# Designing a minibinder for an SMI1/KNR4 family protein

How does a small helical protein hold a surface that mixes exposed aromatic rings with many carboxylates? Rings offer nonpolar surface to cover, while acids need water or polar partners, and a binder has to accommodate both. That is the problem posed by this site on an SMI1/KNR4 family protein from Amycolatopsis.

The target sequence: MGASGWDYRAPYAGSVDATLIAVRERALASGDYLWPWEEFDAGETVPRPTTLAELDEAMEAEEFWDVGTHSILDVRGVATEDSFSAIRPLSARELDQVFGTRQPSAADFERVQQAGALAALEGESWSGRSVVIHRNGSPEEVYFWGHSGD

The starting design, a minibinder of 94 residues: GLEERAERLREEIYAIVEAMRKDKSPENKYLRAQIKKIAEFLDDPDDLRALLEFLESQQENGFSLDEFQAFVREELPEFPSPEMQERIRRRRRQ

Folding the sequences together gives this model.
Amino acid sequence: MGASGWDYRAPYAGSVDATLIAVRERALASGDYLWPWEEFDAGETVPRPTTLAELDEAMEAEEFWDVGTHSILDVRGVATEDSFSAIRPLSARELDQVFGTRQPSAADFERVQQAGALAALEGESWSGRSVVIHRNGSPEEVYFWGHSGD
Amino acid sequence: GLEERAERLREEIYAIVEAMRKDKSPENKYLRAQIKKIAEFLDDPDDLRALLEFLESQQENGFSLDEFQAFVREELPEFPSPEMQERIRRRRRQ
């Protein structure tokens, strides 16, 4: 089996970047991700990280990238253009086309999600998308989705 | 024989992968891991030669994950075969 899809909805933490960090910290703490060194019977075992800094150290190893975590931990940051191991927030054009607004509300988001329109916006494996969900014109939540892993 | 020729081609591929280690980016690490996996599990010398030729051109022009993925789709249509998938699965579980 190949890559796994994932999605996360989280309170806005001041920016999409900060929200991504918070989501990654929550995923790390929950243990709800695949750990590459638990998938190989290949000698030395690297323990699961307890901090994002420890995760970054584990991600230096080539072995990490052979398998991935099949989770948001596989993306390291936010970028304005598609790039490997990154979240690209929906563009203004995508927001207009999909939501009819650049500040979708929770109701807007849920209508589009129920219609299945978000899946078509995914890019390559090891990348993802985000959209900021608004309340009365202010950011309230961020939704992240994508797919990654071997 | 075929097996001997394939192994010589793998050795050349692995030498290129080692040279790629200069690039510390996550994309390069992912690419190196994928190249080694493909080279390990391809048995056909013609496929290994095609991979080697692709990598040699990338050495001159820069390594690109997008171009590699296109190469695999277009030039290695049988990879991974069901037989190869089973071998990969066994290696991971042992």
């Amino acid at each position: 089996m190949g890559a796994s899809g994932w999605d996360y909805r989280a309170p806005y933490a001041g920016s999409v970047d900060a929200t991504l960090i918070a989501v990654r910290e929550r995923a790390l703490a929950s243990g709800d991700y695949l750990w590459p060194w638990e998938e190989f019977d290949a000698g030395e075992t690297v323990p699961r990280p307890t901090t994002l800094a420890e995760l970054d150290e584990a991600m230096e190893a080539e072995e990490f990238w052979d398998v991935g975590t099949h989770s948001i931990l596989d993306v390291r940051g936010v970028a304005t253009e598609d790039s490997f191991s990154a979240i690209r927030p929906l563009s203004a054009r995508e927001l207009d086309q999909v939501f009819g607004t650049r500040q979708p509300s929770a109701a807007d988001f849920e209508r589009v999600q129920q219609a299945g329109a978000l899946a078509a916006l995914e890019g390559e494996s090891w990348s993802g998308r985000s959209v900021v969900i608004h309340r009365n014109g202010s950011p309230e939540e961020v939704y992240f989705w994508g797919h990654s892993g071997d | 024989g075929l097996e001997e020729r394939a192994e010589r081609l793998r050795e050349e591929i692995y030498a290129i992968v080692e040279a790629m280690r200069k690039d510390k980016s996550p994309e390069n690490k992912y690419l190196r891991a994928q190249i080694k996996k493909i080279a390990e599990f391809l048995d056909d010398p013609d496929d290994l030669r095609a991979l080697l030729e692709f990598l040699e051109s990338q050495q001159e022009n820069g390594f690109s994950l997008d171009e590699f993925q296109a190469f695999v789709r277009e030039e290695l249509p049988e990879f991974p075969s069901p037989e190869m998938q089973e071998r990969i699965r066994r290696r991971r579980r042992q």

All structures and binding changes here are a computer model's predictions, not laboratory observations. Each mutant is made from the best design so far, called the template, and is compared with it.

At the outset, the binder's helix 2 lies across the target's W65, F84 and W126 and offers basic side chains to its E60, E62 and D66. Binder helix 4 touches the target's F84, and helix 5 reaches the target's D150.

## Helix 5 and the binder's tail

The binder's R92, on helix 5, forms a salt bridge with the target's D150. Would you class R92->A as enhancing affinity, reducing it or neutral?

It is predicted to reduce affinity, and the model cannot place the mutant reliably. Alanine has neither the charge nor the reach of arginine, so loss of the salt bridge is the likely cause. The starting design remains the template.

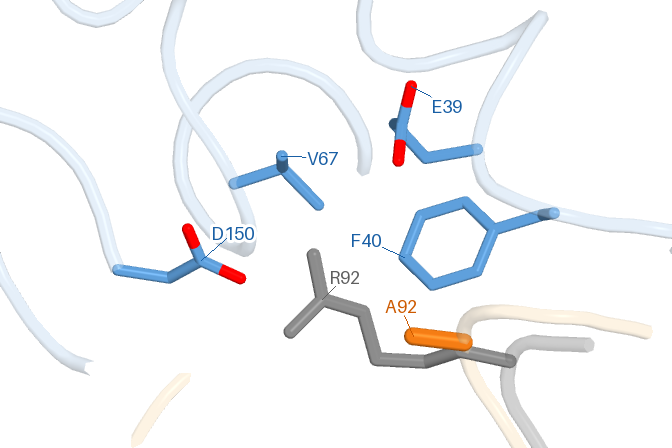
R92->A laid onto the earlier design's pose near target E39, F40, V67 and D150, with the old side chain gray, the new one orange and target residues blue. These views use one predicted model apiece and draw its polar contacts as dashes; a bond that most other predictions lack is treated as absent in the text.

On the same helix, R89 only grazes the target's M1. How does R89->I affect recognition of the target?

Predicted recognition looks essentially the same. Isoleucine settles against M1, and the binder's R92 gains contact with target E39. In this pose the arginine has no salt bridge to lose, which may be why a sizeable nonpolar side chain can stand in for it. The swap is not kept.

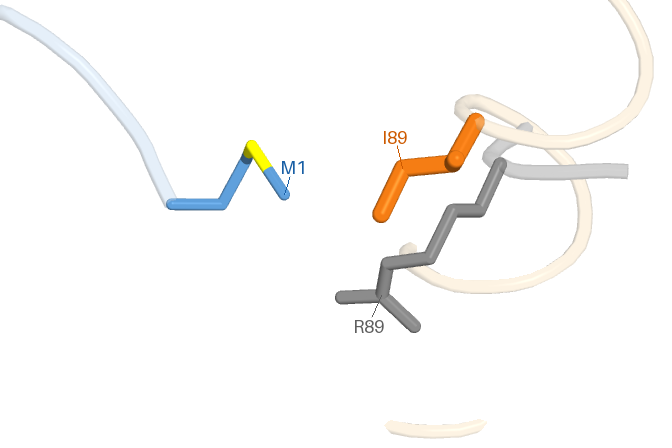
R89->I beside the target's M1.

The binder's last residue, Q94, brushes the target's D41. With Q94->K, is binding increased, decreased or unchanged?

Computed binding is about unchanged. K94 rests against D41 and makes a hydrogen bond through its backbone, while binder A33 loses contact with target E62. No salt bridge appears, and a chain end is probably too mobile to add much. The template stays as it is.

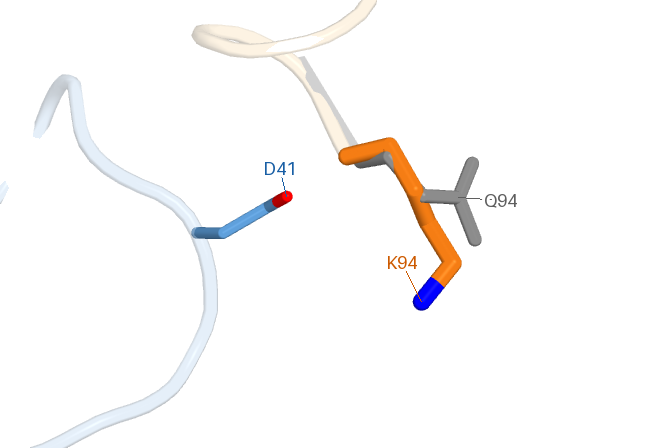
Q94->K beside the target's D41.

The binder's M84, in helix 5, has no lasting contact with the target. Might M84->F be expected to bind more poorly?

No, it should bind better, by the model's prediction. The new phenylalanine makes no steady contact either, but its neighbours do: binder E86 hydrogen-bonds to the backbone of target M1, and R89 lies against M1 and forms a salt bridge with D150. Binder A33 loses its contact with target E62. The stiffer, bulkier ring may seat helix 5 differently within the binder and so present those neighbours better. This mutant becomes the template.

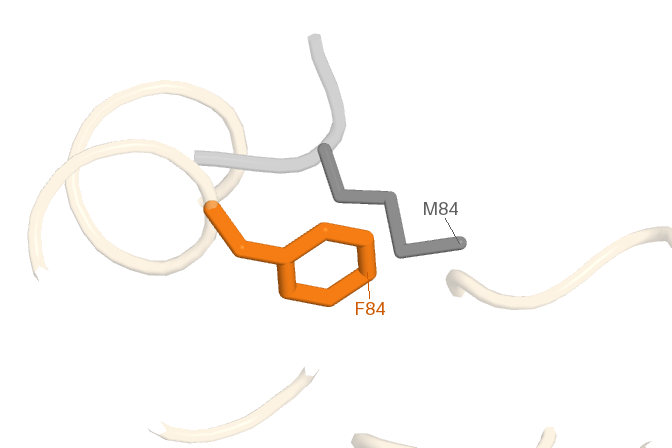
M84->F, with the old binder laid onto the new pose and no target residue close enough to draw.

## Around the edges of the interface

On binder helix 4, Q69 makes only glancing contact with the target's E124. What is Q69->E likely to do to binding?

It is predicted to diminish binding sharply, and no dependable pose emerges. A new carboxylate near E124 could be repelled, but that need not be the whole explanation, since glutamine's particular reach and hydrogen bonding may also matter. The template keeps Q69.

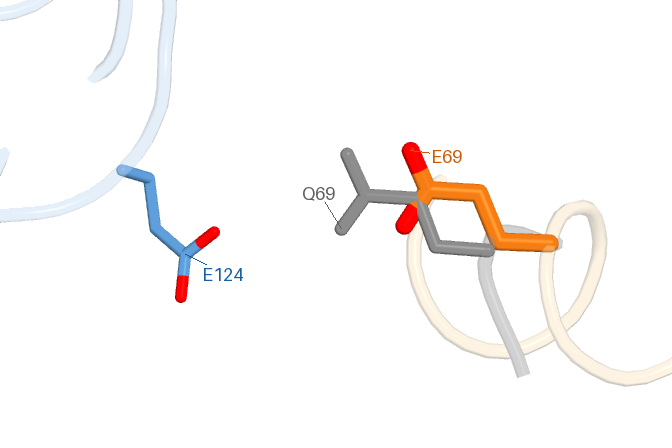
Q69->E near the target's E124.

In the present template, binder R89 lies against the target's M1 and pairs with D150. How does R89->A stack up against the template?

It falls far behind in predicted binding, with no trustworthy placement on the target, and is dropped. Isoleucine was tolerated here, but it supplied bulk against M1 and was tried before the salt bridge had formed. Alanine gives up both bulk and charge, and either loss could be responsible.

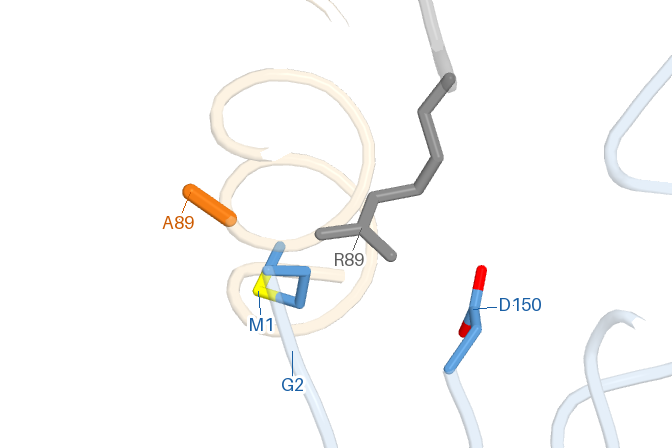
R89->A laid onto the earlier design's pose near target M1, G2 and D150.

A19, on binder helix 1, makes no regular contact with the target. Is A19->E affinity-enhancing, affinity-reducing or neutral?

It is neutral in the prediction. The glutamate also stays clear of the target, which probably explains why its charge is tolerated. Elsewhere, binder Q34 gains a hydrogen bond to the backbone of target W65, and binder R93 a salt bridge to target E39, with no evident benefit. The swap is left behind.

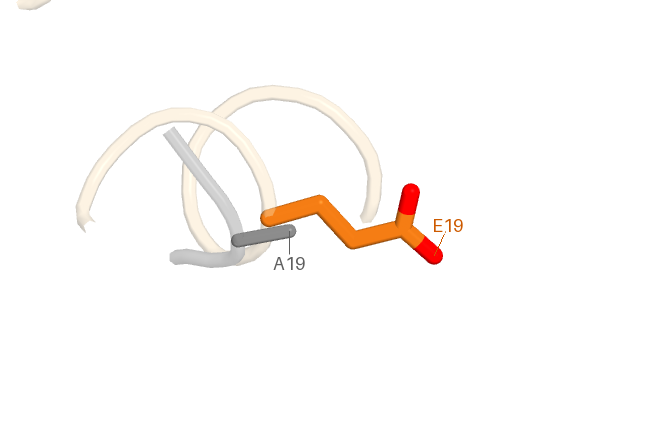
A19->E, with no target residue near enough to be drawn.

## Helices 2 and 4 and the binder's loops

K36, on binder helix 2, forms a salt bridge with the target's E62. What does K36->R mean for how well the binder recognises the target?

Modelled recognition is much the same. Arginine keeps the salt bridge, while binder A33 gains contact with target W65 and binder R93 pairs with target E39. Either long, positive side chain seems able to serve E62. The template retains lysine.

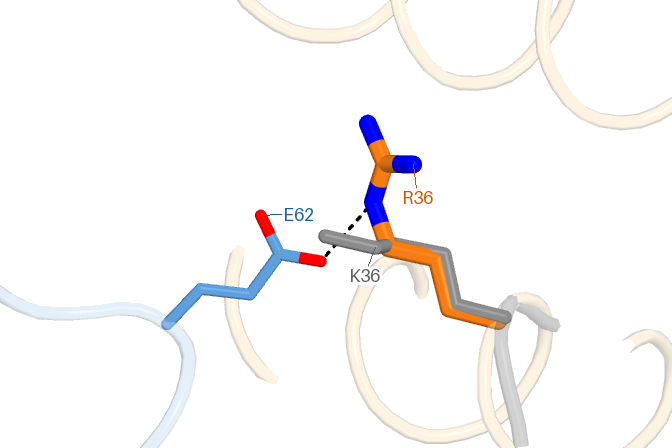
K36->R beside the target's E62.

The binder's L65, on helix 4, rests against the target's F84. Does L65->F leave binding increased, decreased or unchanged?

Predicted binding is decreased, although the contacts grow. The ring touches target F84 and E124, binder A33 regains target E62, and binder Q34 hydrogen-bonds to the backbone of target W65 and D66. However, binder E86 loses its hydrogen bond to the backbone of target M1. The larger side chain may shift the binder while pressing nonpolar surface against an acid. Leucine stays.

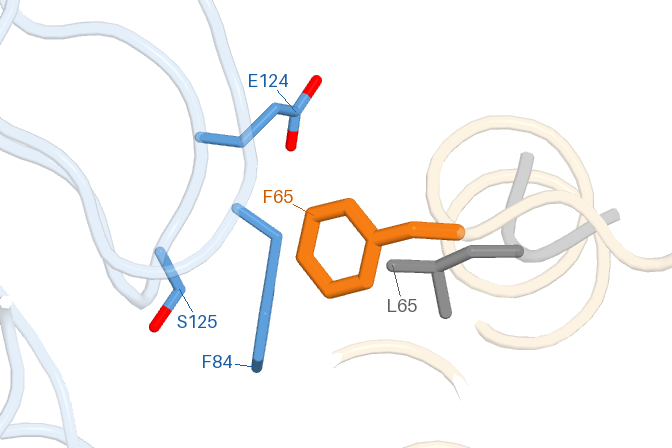
L65->F among the target's F84, E124 and S125.

Back at binder Q69, which just grazes the target's E124, should Q69->N be expected to bind more poorly?

Yes, much poorer binding is expected, and the swap is rejected. Asparagine grazes E124 too, so the contacts do not explain the drop. Because this replacement is uncharged, repulsion cannot account for both results at this position. Glutamine may suit it through its combination of length and a neutral amide, and it also favors a helix more than asparagine does.

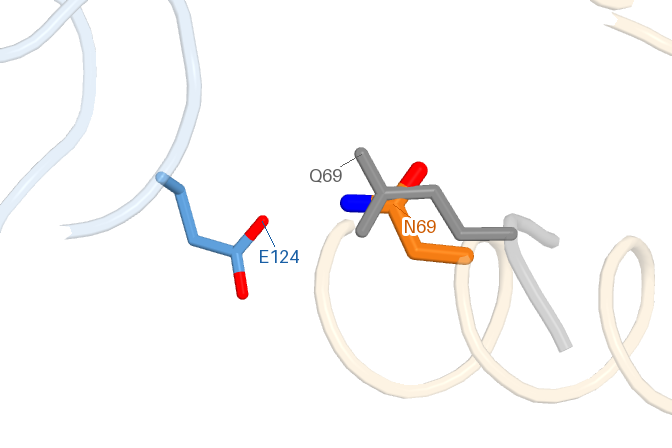
Q69->N near the target's E124.

K29, on binder helix 2, lies against the target's E60 and W65 and forms a salt bridge with E60. The binder's E78 sits in a loop with no persistent target contact. What is K29->R + E78->R likely to do?

The pair is predicted to weaken binding greatly, and the model finds no convincing pose. One swap alters an interface side chain and the other reverses a charge on the binder, but this mutant alone cannot separate their effects. The template is unchanged.

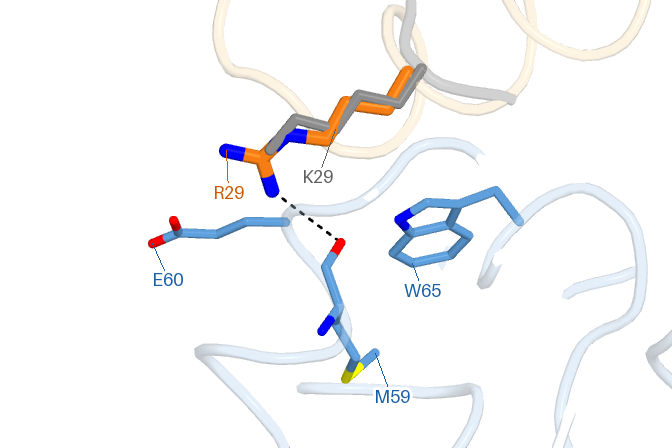
K29->R near the target's M59, E60 and W65.

Binder K29 therefore still contacts target E60 and W65, while L42 is another binder loop residue with no steady hold on the target. How does K29->R + L42->S compare with the template?

It comes out ahead in predicted binding and becomes the template. R29 stays against E60 and W65, giving up the salt bridge but hydrogen-bonding to the backbone of target M59. Binder A33 gains contact with W65, binder Q34 bonds to that residue's backbone, and S42 remains off the interface.

Arginine's broad guanidinium group suits both aromatic rings and backbone carbonyls, yet neither swap was tried alone, so neither can take the credit. Since R29 is workable here, suspicion for the previous loss falls on E78->R or its combination with R29.

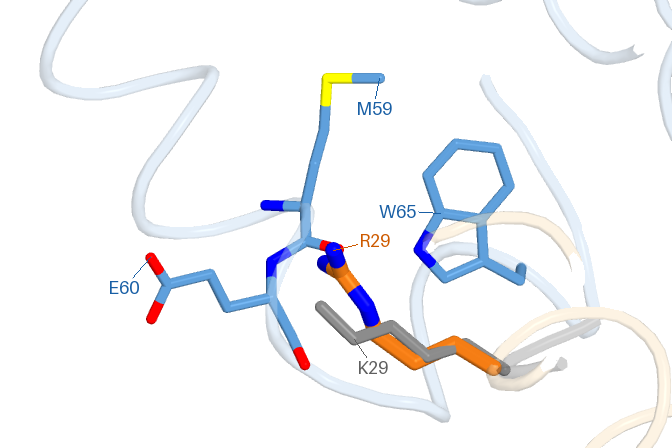
K29->R with the target's M59, E60 and W65 alongside.

## Along helix 2 and across to helix 5

The binder's P26, early in helix 2, now touches the target's W65 and R76. Would you call P26->D affinity-enhancing, affinity-reducing or neutral?

The model predicts that it enhances affinity. D26 lies against target W65 and F84 and forms a salt bridge with R76. Binder R29 moves its hydrogen bond from the backbone of target M59 to that of E60, gains contact with E62 and comes close to the like-charged R76.

The salt bridge is the likely source of the gain, since R76 is a positive spot on a largely acidic surface. Aspartate also suits the start of a helix and may ease the repulsion between the arginines. This mutant is the new template.

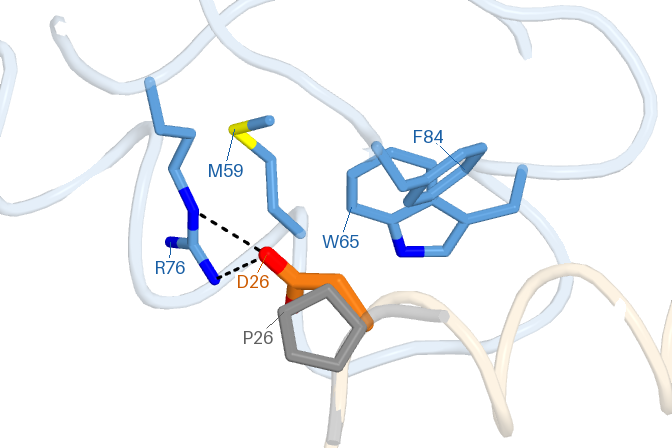
P26->D among the target's M59, W65, R76 and F84.

Binder A33 nestles against the target's E62, W65 and D66, and its neighbour Q34 hydrogen-bonds to the backbone of W65. How does recognition fare with A33->M + Q34->P?

Predicted recognition suffers badly, and the binder's position becomes uncertain. Methionine may be too large for the space alanine fills, while proline removes the side-chain amide and tends to disrupt the middle of a helix. Either could do the damage, and neither is kept.

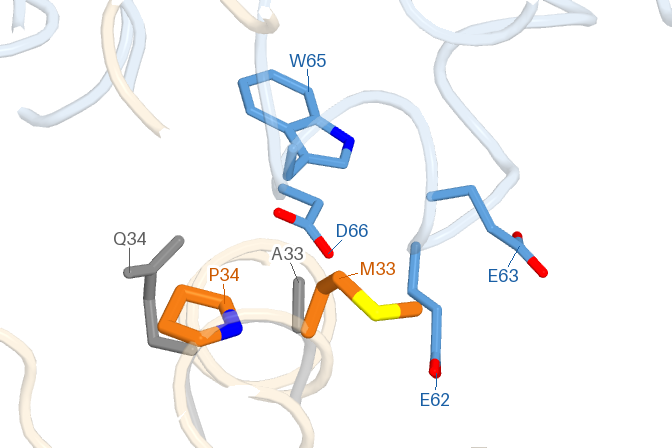
A33->M + Q34->P laid onto the earlier design's pose near target E62, E63, W65 and D66.

Binder A33 holds that same spot against target E62, W65 and D66, while binder R89 by now touches target M1 and pairs with both E39 and D150. Is binding increased, decreased or unchanged by A33->G + R89->A?

Computed binding is greatly decreased. G33 only skims D66, and A89 loses its hold on the target. Binder R29 and K36 no longer press against target E62, and Q34 loses its hydrogen bond, although binder E27 gains contact with target F84. R89->A was very costly alone in an earlier template and could be sufficient here. Glycine may also loosen helix 2, but its share is unknown. The template stands.

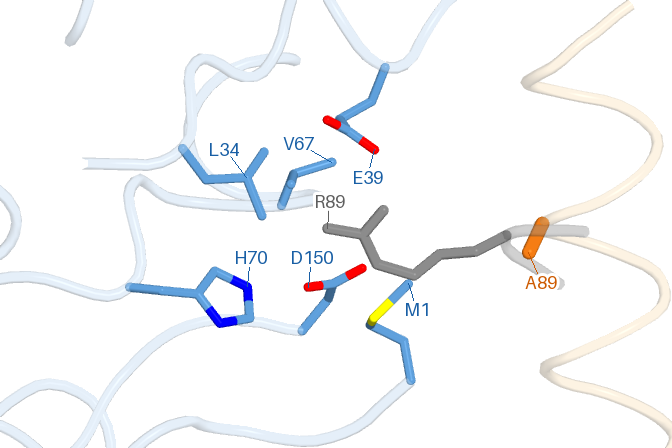
R89->A near the target's M1, L34, E39, V67, H70 and D150.

## What this target wants from a binder

The best design overall carries P26->D + K29->R + L42->S + M84->F. Its predicted binding is far better than the starting design's, and its modelled interface is confident.

Its sequence: GLEERAERLREEIYAIVEAMRKDKSDENRYLRAQIKKIAEFSDDPDDLRALLEFLESQQENGFSLDEFQAFVREELPEFPSPEFQERIRRRRRQ

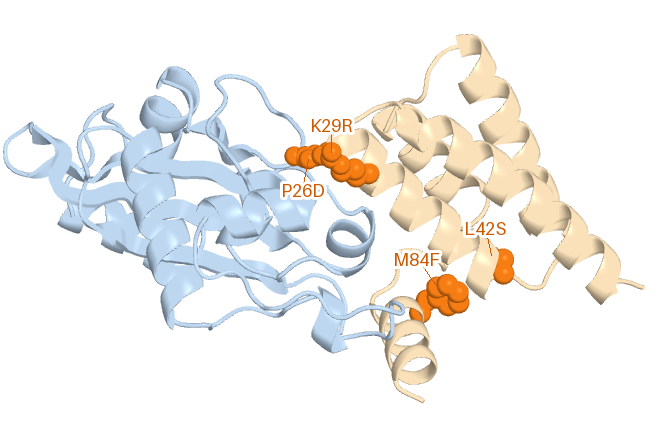
The whole final complex, with the target pale blue, the binder pale orange and side chains that differ from the start shown as orange spheres.

The predictions favor a helix 2 that covers the aromatic patch and matches the charges around it. Binder Y30, never varied, lies against target W65, F84 and W126. Position 26 favors aspartate facing target R76, and position 29 accommodates arginine against target E60 and W65. Small A33 fits close to the target, with Q34 bonding to its backbone. Binder R21, R32 and K36 pair with target E62, and K37 with D66, with arginine serving equally at position 36.

On helix 5, the predictions favor long, basic side chains. Binder R89 meets target M1, E39 and D150, R92 now meets F40 and D66, and R93 meets E39, while E86 bonds to the backbone of M1. Phenylalanine at binder position 84 appears to help indirectly. On helix 4, leucine at 65 and glutamine at 69 are preferred to the alternatives tried.

The predictions argue against trimming binder R89 or R92 to alanine, enlarging L65 to phenylalanine, or replacing Q69 with glutamate or asparagine. E78->R, A33->M, A33->G and Q34->P call for caution, though each was seen only alongside another swap. Extra contacts alone are a poor guide here, since several mutants gain them with no gain in predicted binding.